# Fitting a minibinder to a gammaproteobacterial DNA-binding protein

The binder covers a largely helical surface near the C-terminal end of the target sequence, where leucines and isoleucines lie among polar residues. The target is a DNA-binding protein from Gammaproteobacteria, and the binder is a 63-residue minibinder with two helices. Every structure and outcome here is computed rather than measured.

Target: MNKKVLTIAKAAKQLGIGRKEIQQKIQSGALETFEGKVSLAELETVFPGATQMETSSIMEKMEFIKDNAYANRVQAAHIPDAYTLMGQVQKLRLEMKMAREEKMAHLRLITELTNSLREMQKSCDNNQKVLIGNLLQLIAKGSQKQL

Starting binder: SPDEELLEALKAAFEFTINFARNTGSPANLALAGKIADLIIRLMPIVRRRIARERRRRRRRRQ

Predicted complex (target, then binder):
Amino acid sequence: MNKKVLTIAKAAKQLGIGRKEIQQKIQSGALETFEGKVSLAELETVFPGATQMETSSIMEKMEFIKDNAYANRVQAAHIPDAYTLMGQVQKLRLEMKMAREEKMAHLRLITELTNSLREMQKSCDNNQKVLIGNLLQLIAKGSQKQL
Amino acid sequence: SPDEELLEALKAAFEFTINFARNTGSPANLALAGKIADLIIRLMPIVRRRIARERRRRRRRRQ
């Protein structure tokens, strides 16, 4: 395995590839990251452009979660003209309905995961059981407040 | 924010579950860690959009 890994910024600079293109490949799962870095060997395989879908490892999902700041882009403030505003109101209402349905689906997933965590808790020692219990409490409070 | 608190709790549960699965050699708990990670990844874009909207509503404190 090639041991040379680069941060996203360094990879973009060294290879002359836009950060946006690298981030898009990461978001699609085509380019795997580890600790916020990418392997040079994988960069050479993925660019110029064939998307290679490998099974994502849990470590790579963890690195994607850590790199969440790159997905938080400022939207361009582009105000549509009057004729498109009527269509946008209808589109926003549909998007809100879909967002509410996604929220309910996420609540169901959280409940399922909570039940699975309680099953894992049965196998833990006393200190670990307390830690899991605290995490379950925080998850329940967070899901009730927001979702 | 409350959305960030939920994501942080899920990240902590993921880290605990992955370490516990590794230490016990449990394929079921490794799969659980993966499902937690998938949920976190699905929730992050939603939380980010809410934070961006909240920042625009609260910009009067910064300006």
């Amino acid at each position: 395995m090639n041991k040379k890994v680069l941060t996203i910024a360094k990879a973009a600079k060294q290879l002359g590839i836009g950060r946006k293109e690298i981030q898009q490949k990461i978001q699609s799962g085509a380019l795997e990251t580890f600790e916020g870095k990418v392997s040079l060997a994988e960069l050479e395989t993925v660019f110029p452009g064939a998307t290679q879908m490998e099974t994502s490892s849990i470590m790579e999902k963890m690195e994607f979660i850590k790199d969440n700041a790159y997905a938080n882009r400022v939207q361009a403030a582009h105000i549509p003209d009057a004729y498109t505003l009527m269509g946008q109101v209808q589109k926003l209402r549909l998007e809100m309905k879909m967002a509410r349905e996604e929220k309910m689906a996420h609540l169901r997933l959280i409940t399922e995961l909570t039940n699975s965590l309680r099953e894992m808790q049965k196998s833990c020692d006393n200190n670990q059981k307390v830690l899991i219990g605290n995490l379950l409490q925080l998850i329940a409070k967070g899901s009730q407040k927001q979702l | 924010s409350p959305d960030e608190e939920l994501l942080e709790a899920l990240k902590a549960a993921f880290e605990f579950t992955i370490n516990f699965a590794r230490n016990t050699g449990s394929p079921a708990n490794l799969a659980l860690a993966g499902k937690i990670a998938d949920l976190i990844i699905r929730l992050m874009p939603i939380v980010r959009r809410r934070i961006a909207r909240e920042r625009r509503r609260r910009r009067r404190r910064r300006q």

Each mutant changes one binder residue in the best design so far and is compared with that design.

## 1. p.Ala52Phe

Problem: Ala52, in binder helix 2, has no steady target contact. Is p.Ala52Phe predicted to strengthen or weaken binding?

Solution: Neither; predicted binding stays about the same. The aromatic ring finds no lasting partner either, so alanine stays.

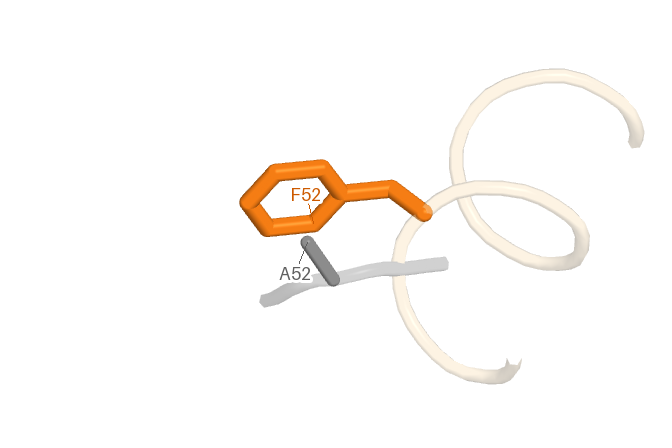
The p.Ala52Phe site, with no target residue near enough to draw; close-ups show old side chains gray, new ones orange and target residues blue. Throughout, dashed lines are the polar contacts of just the one model drawn; the text follows the consensus of the predictions, so the two can differ.

## 2. p.Ala52Gly

Problem: Predict the consequence for target engagement of p.Ala52Gly, which strips the methyl group from that same noncontacting alanine.

Solution: Probably no change. Glycine also makes no steady contact, suggesting that size matters little here. Alanine remains.

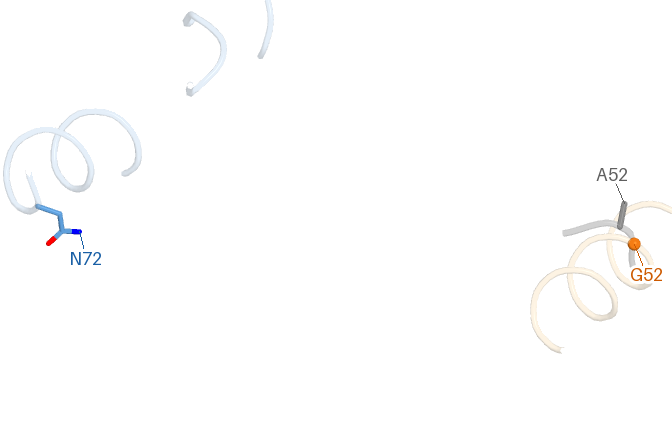
The p.Ala52Gly change with target Asn72.

## 3. p.Arg48Thr

Problem: Binder Arg48, in helix 2, lacks a consistent target partner. Does p.Arg48Thr improve complementarity?

Solution: No, modelled binding is essentially unchanged. Threonine has no partner either, and the charge seems dispensable. The change is not kept.

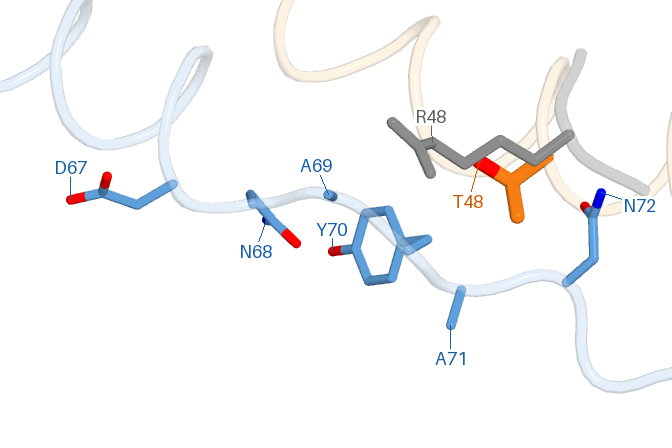
The p.Arg48Thr change with target residues Asp67 through Asn72.

## 4. p.Leu32Val

Problem: Leu32, in binder helix 2, rests against target Ser116, Leu117 and Met120. Say we engineer p.Leu32Val. Gain, loss, or no real change in predicted binding?

Solution: A large predicted loss, so leucine stays. The mutant cannot be placed reliably on the target. Valine branches right beside the backbone and may sit awkwardly in this helix.

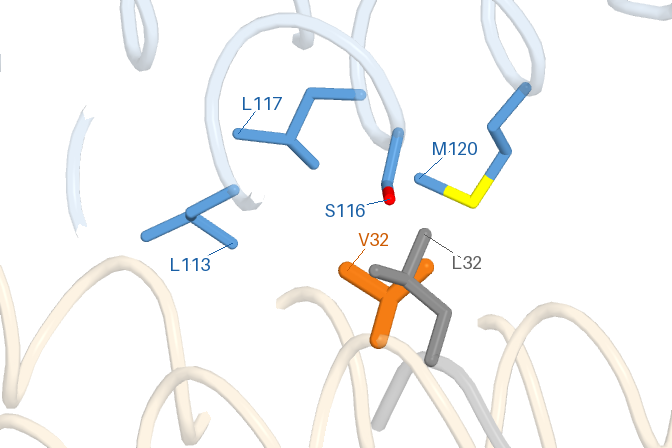
The p.Leu32Val change with target Leu113, Ser116, Leu117 and Met120.

## 5. p.Ala37Arg

Problem: Ala37, in binder helix 2, makes no lasting target contact. Could you tell me whether p.Ala37Arg improves predicted affinity?

Solution: Yes, predicted affinity improves greatly, and this becomes the best design so far. Arginine forms no steady contact either, leaving the gain unexplained.

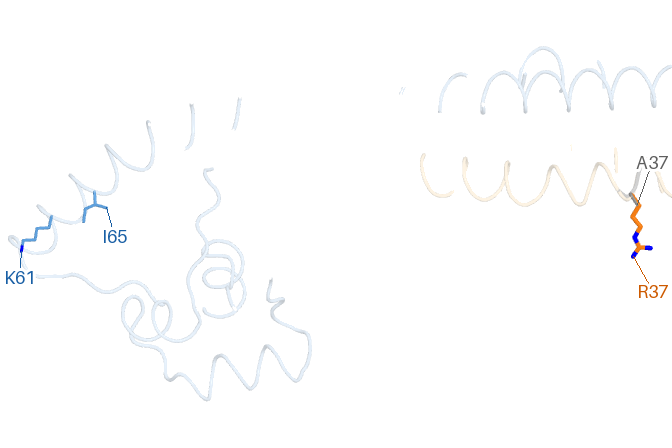
The p.Ala37Arg change with target Lys61 and Ile65.

## 6. p.Lys35Leu

Problem: Lys35, in binder helix 2, forms a salt bridge with target Glu112 and leans on Leu113. Is p.Lys35Leu predicted to strengthen or weaken binding?

Solution: It is predicted to weaken it greatly and is discarded. No dependable binding arrangement emerges. Leucine cannot pair with glutamate, which plausibly contributes.

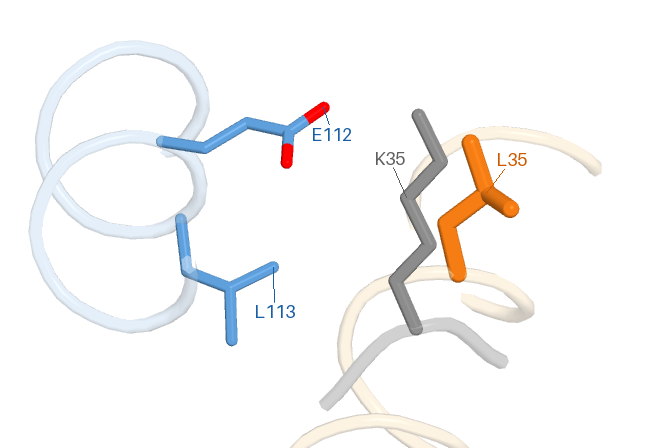
The p.Lys35Leu mutant, overlaid on the earlier pose, with target Glu112 and Leu113.

## 7. p.Thr17Trp

Problem: Thr17, in binder helix 1, touches target Met120. Predict the consequence of p.Thr17Trp for engagement.

Solution: Probably much weaker engagement, so threonine stays. The modelled placement becomes uncertain, perhaps because the bulky indole cannot fit beside the target's Met120.

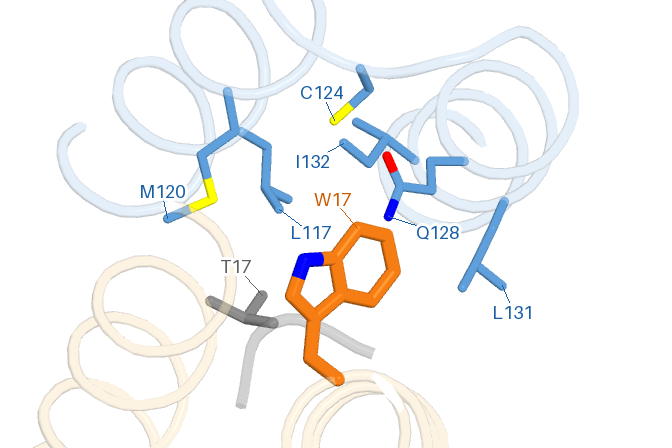
The p.Thr17Trp change with target Leu117, Met120, Cys124, Gln128, Leu131 and Ile132.

## 8. p.Pro2Thr

Problem: Pro2, at the start of binder helix 1, lies against target Lys145. Does p.Pro2Thr improve complementarity?

Solution: No, computed binding holds about level. Threonine keeps that contact and adds target Gly142, suggesting a tolerant edge of the interface. Proline is retained.

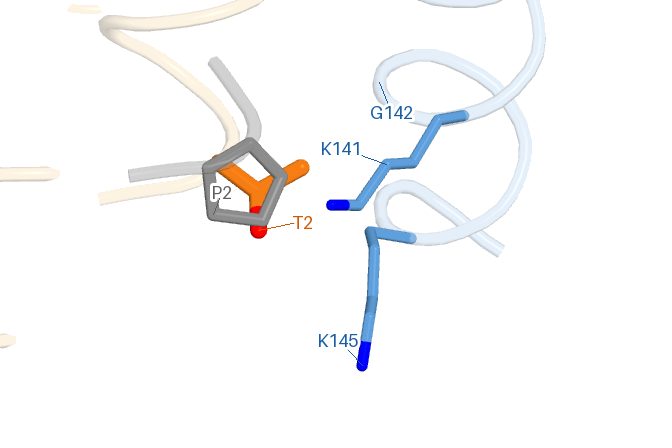
The p.Pro2Thr change with target Lys141, Gly142 and Lys145.

## 9. p.Ala12Gly

Problem: Ala12, in binder helix 1, meets target Leu135. Say we introduce p.Ala12Gly. Gain, loss, or no real change?

Solution: No real change is predicted. Glycine only grazes target Leu135, so the methyl group apparently contributes little. Alanine stays.

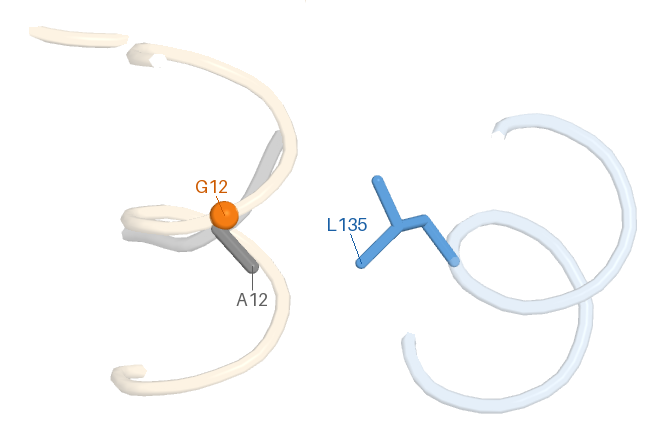
The p.Ala12Gly change with target Leu135.

## 10. p.Leu32Gly

Problem: Binder Leu32 still sits against target Ser116, Leu117 and Met120. Would you tell me whether p.Leu32Gly improves predicted affinity?

Solution: Yes, predicted affinity improves, and the change is carried forward. Glycine just brushes target Met120, but contacts shift elsewhere. Binder Asn29 gains a hydrogen bond to target Ser123, binder Ile36 reaches Ser116, and binder Pro2 reaches Gly142. Meanwhile, binder Leu10, Thr17 and Phe20 lose touch with target Ile139, Met120 and Ser123, respectively. Removing the side chain may let the helices settle differently, in a way that branched valine would obstruct.

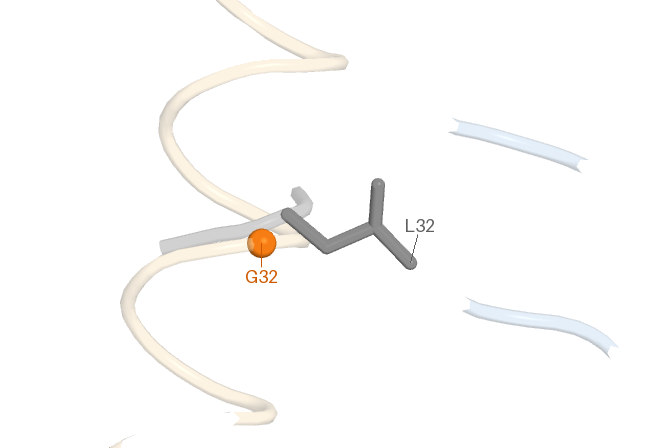
The p.Leu32Gly site, with the old binder overlaid and no target residue near enough to draw.

## 11. p.Phe16Met

Problem: Phe16, in binder helix 1, nestles among target Met120, Gln128, Leu131 and Ile132. Is p.Phe16Met predicted to strengthen or weaken binding?

Solution: It is predicted to weaken it, so phenylalanine stays. Methionine keeps target Leu131 and Ile132 and picks up Leu135, but loses Met120 and Gln128. A broad, rigid ring probably spans this patch better than a flexible chain.

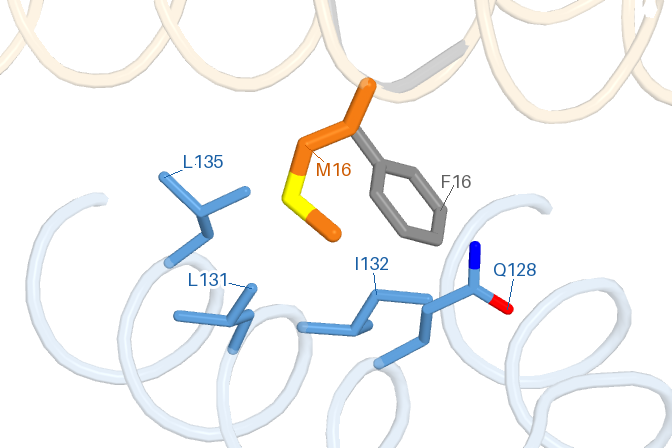
The p.Phe16Met change, old binder overlaid, with target Gln128, Leu131, Ile132 and Leu135.

## 12. p.Leu43Ile

Problem: Leu43, in binder helix 2, contacts target Leu109, Ile110 and Leu113. Predict the consequence of p.Leu43Ile for engagement.

Solution: Probably no change, and leucine remains. Isoleucine covers the same hydrophobic patch, which seems to accept either shape. Binder Arg50 gains a hydrogen bond to target His106, while binder Arg49 loses its salt bridge with Glu102 and binder Pro2 leaves Gly142.

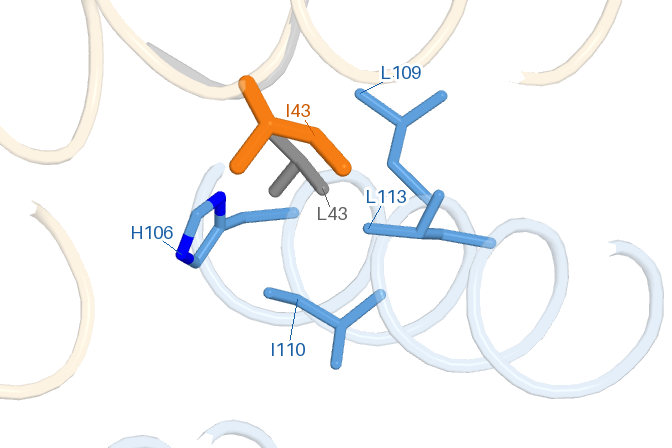
The p.Leu43Ile change with target His106, Leu109, Ile110 and Leu113.

## 13. p.Asp3Asn

Problem: Asp3, in binder helix 1, hydrogen-bonds to target Gln146. Does p.Asp3Asn improve complementarity?

Solution: No, predicted binding is much the same, and aspartate stays. Asparagine preserves the bond, so the charge appears unnecessary. Binder Leu6 also reaches target Ile110, and binder Arg50 touches and hydrogen-bonds to His106.

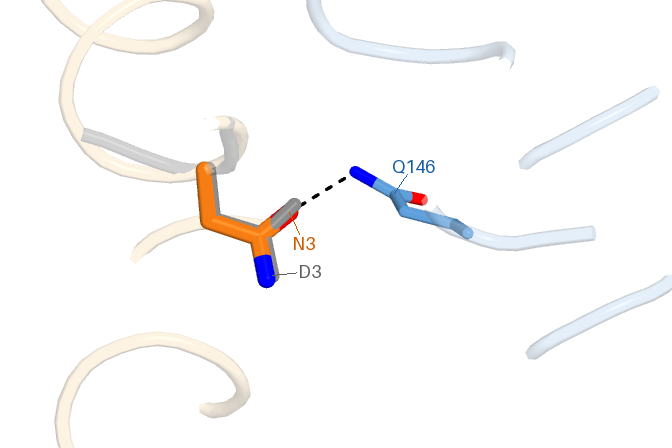
The p.Asp3Asn change, old binder overlaid, with target Gln146.

## 14. p.Arg50Asn

Problem: Arg50, in binder helix 2, lies along target Gln146 and hydrogen-bonds to it. Say we make p.Arg50Asn. Gain, loss, or no real change?

Solution: No real change in modelled binding. The shorter asparagine merely skims target His106 and Gln146, suggesting the lost bond is worth little. Arginine is kept.

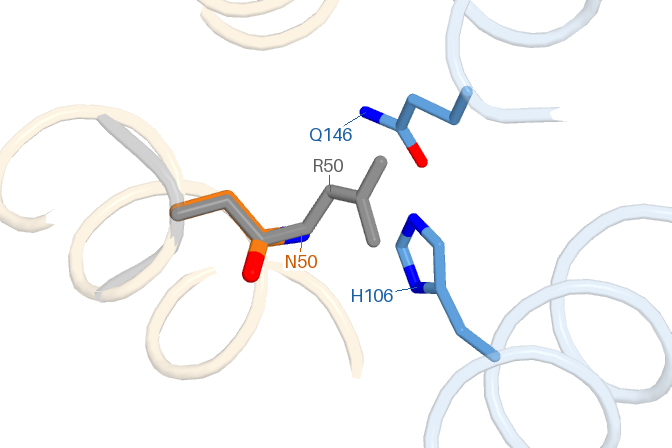
The p.Arg50Asn change, old binder overlaid, with target His106 and Gln146.

## 15. p.Arg37Ala

Problem: Binder Arg37 still has no steady target partner. Could you say whether restoring alanine, p.Arg37Ala, improves predicted affinity?

Solution: No, predicted affinity is steady, and arginine stays. Alanine makes no lasting contact, though binder Leu43 and Arg50 now touch target His106. Arginine's earlier advantage does not show with Gly32 in the binder, so it may depend on context.

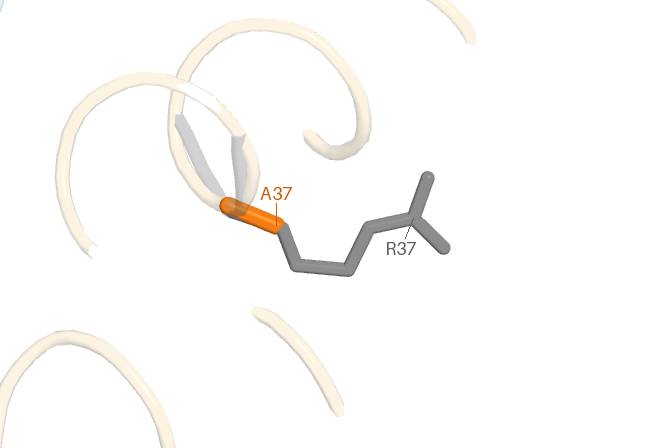
The p.Arg37Ala site, with no target residue near enough to draw.

## 16. p.Ile46Lys

Problem: Ile46, in binder helix 2, rests on target Glu102 and His106. Is p.Ile46Lys predicted to strengthen or weaken binding?

Solution: Neither, so isoleucine remains. Lysine contacts target His106 and Leu109 without pairing with Glu102, and binder Arg50 also meets His106. Lysine's hydrocarbon stem may stand in for isoleucine.

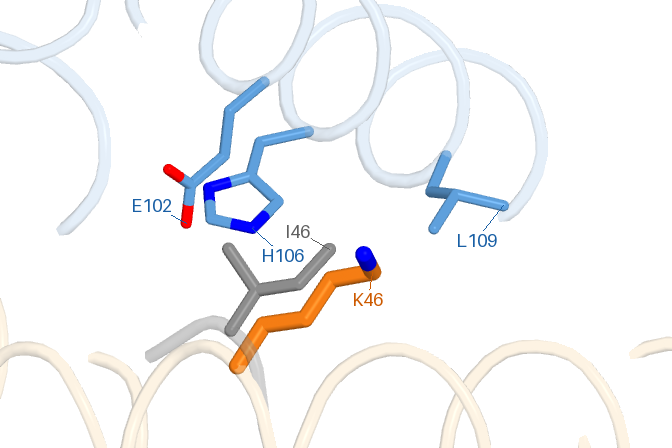
The p.Ile46Lys change with target Glu102, His106 and Leu109.

## 17. p.Asp3Leu

Problem: Binder Asp3 retains its hydrogen bond to target Gln146. Predict the consequence of p.Asp3Leu for engagement.

Solution: Probably no change, and aspartate stays. Leucine lies against target Gln146 instead, suggesting the hydrogen bond is optional too. Binder Phe20 gains target Ser123 and Gln128, and binder Arg50 bonds to Gln146's backbone, while binder Pro2 and Arg49 lose Gly142 and Glu102, respectively.

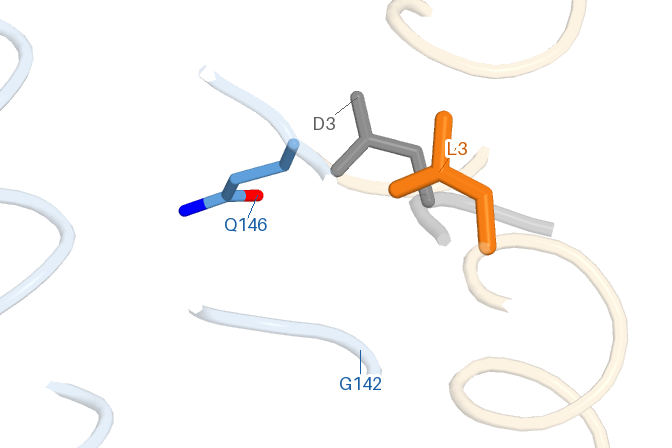
The p.Asp3Leu change with target Gly142 and Gln146.

## 18. p.Ala13Glu

Problem: Ala13, in binder helix 1, lightly touches target Leu135. Does p.Ala13Glu improve complementarity?

Solution: No, predicted binding worsens sharply, and the change is dropped. No trustworthy placement results. Glutamate probably forces both bulk and charge into a tight hydrophobic space.

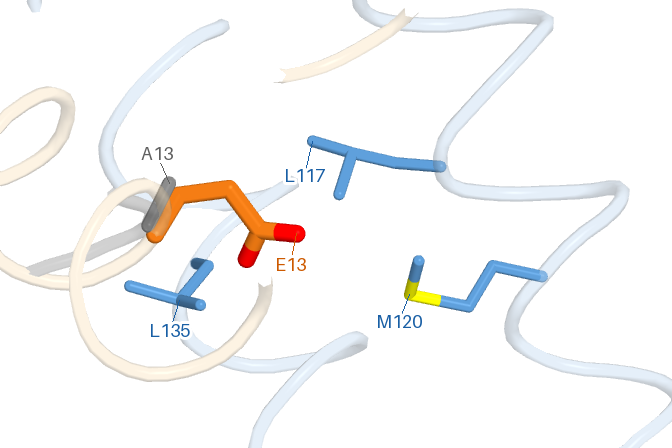
The p.Ala13Glu mutant, overlaid on the earlier pose, with target Leu117, Met120 and Leu135.

## 19. p.Leu39Ile

Problem: Leu39, in binder helix 2, contacts target Glu112 and Leu113. Say we engineer p.Leu39Ile. Gain, loss, or no real change?

Solution: A predicted gain, and the change is kept. Isoleucine holds those contacts and adds target Leu109, perhaps because its branching suits this surface better. Binder Leu43 trades target Leu113 for His106, which binder Arg50 also reaches.

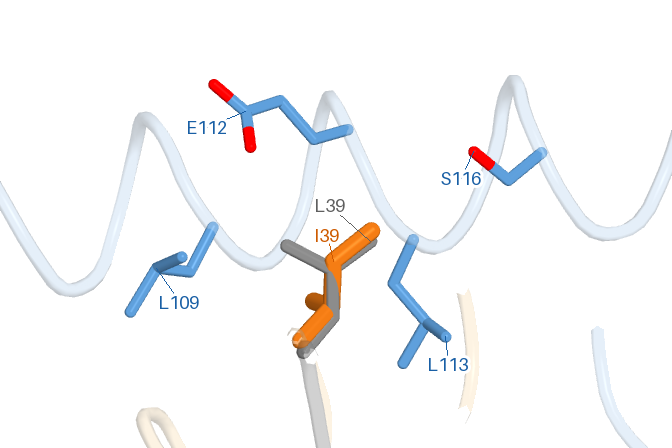
The p.Leu39Ile change with target Leu109, Glu112, Leu113 and Ser116.

## What this target wants from a binder

The best design overall is p.Leu32Gly/p.Ala37Arg/p.Leu39Ile, with a confidently modelled interface and far better predicted binding than the start.

Final binder: SPDEELLEALKAAFEFTINFARNTGSPANLAGAGKIRDIIIRLMPIVRRRIARERRRRRRRRQ

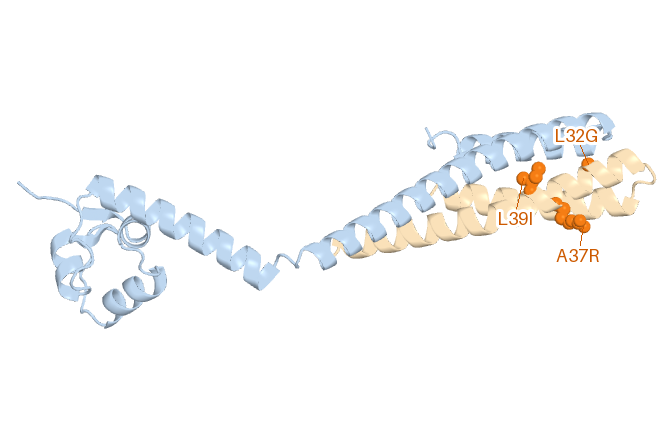
The final complex, target pale blue and binder pale orange, with side chains that differ from the start as orange spheres.

The predictions favor a hydrophobic center. In binder helix 1, aromatic Phe16 covers target Met120, Gln128, Leu131 and Ile132, flanked by Phe20, with Leu6 and Ala9 farther along the site. In binder helix 2, Ile36, Ile39, Ile40 and Leu43 cover the target face from His106 to Met120. Isoleucine is preferred over leucine at binder position 39, either serves at 43, and glycine does best of the residues tried at 32.

Polar contacts border this center: binder Asn29 hydrogen-bonds to target Ser123, binder Glu5 pairs with Lys141, and binder Arg49 and Arg53 pair with Glu102, though none is tested directly. Binder positions 2, 3, 12, 46, 48, 50 and 52 tolerate the changes tried, and Arg37 appears optional once Gly32 is present.

The predictions argue against glutamate at binder position 13, methionine at 16, tryptophan at 17, valine at 32 and leucine at 35, although Lys35's salt bridge is absent from the final model.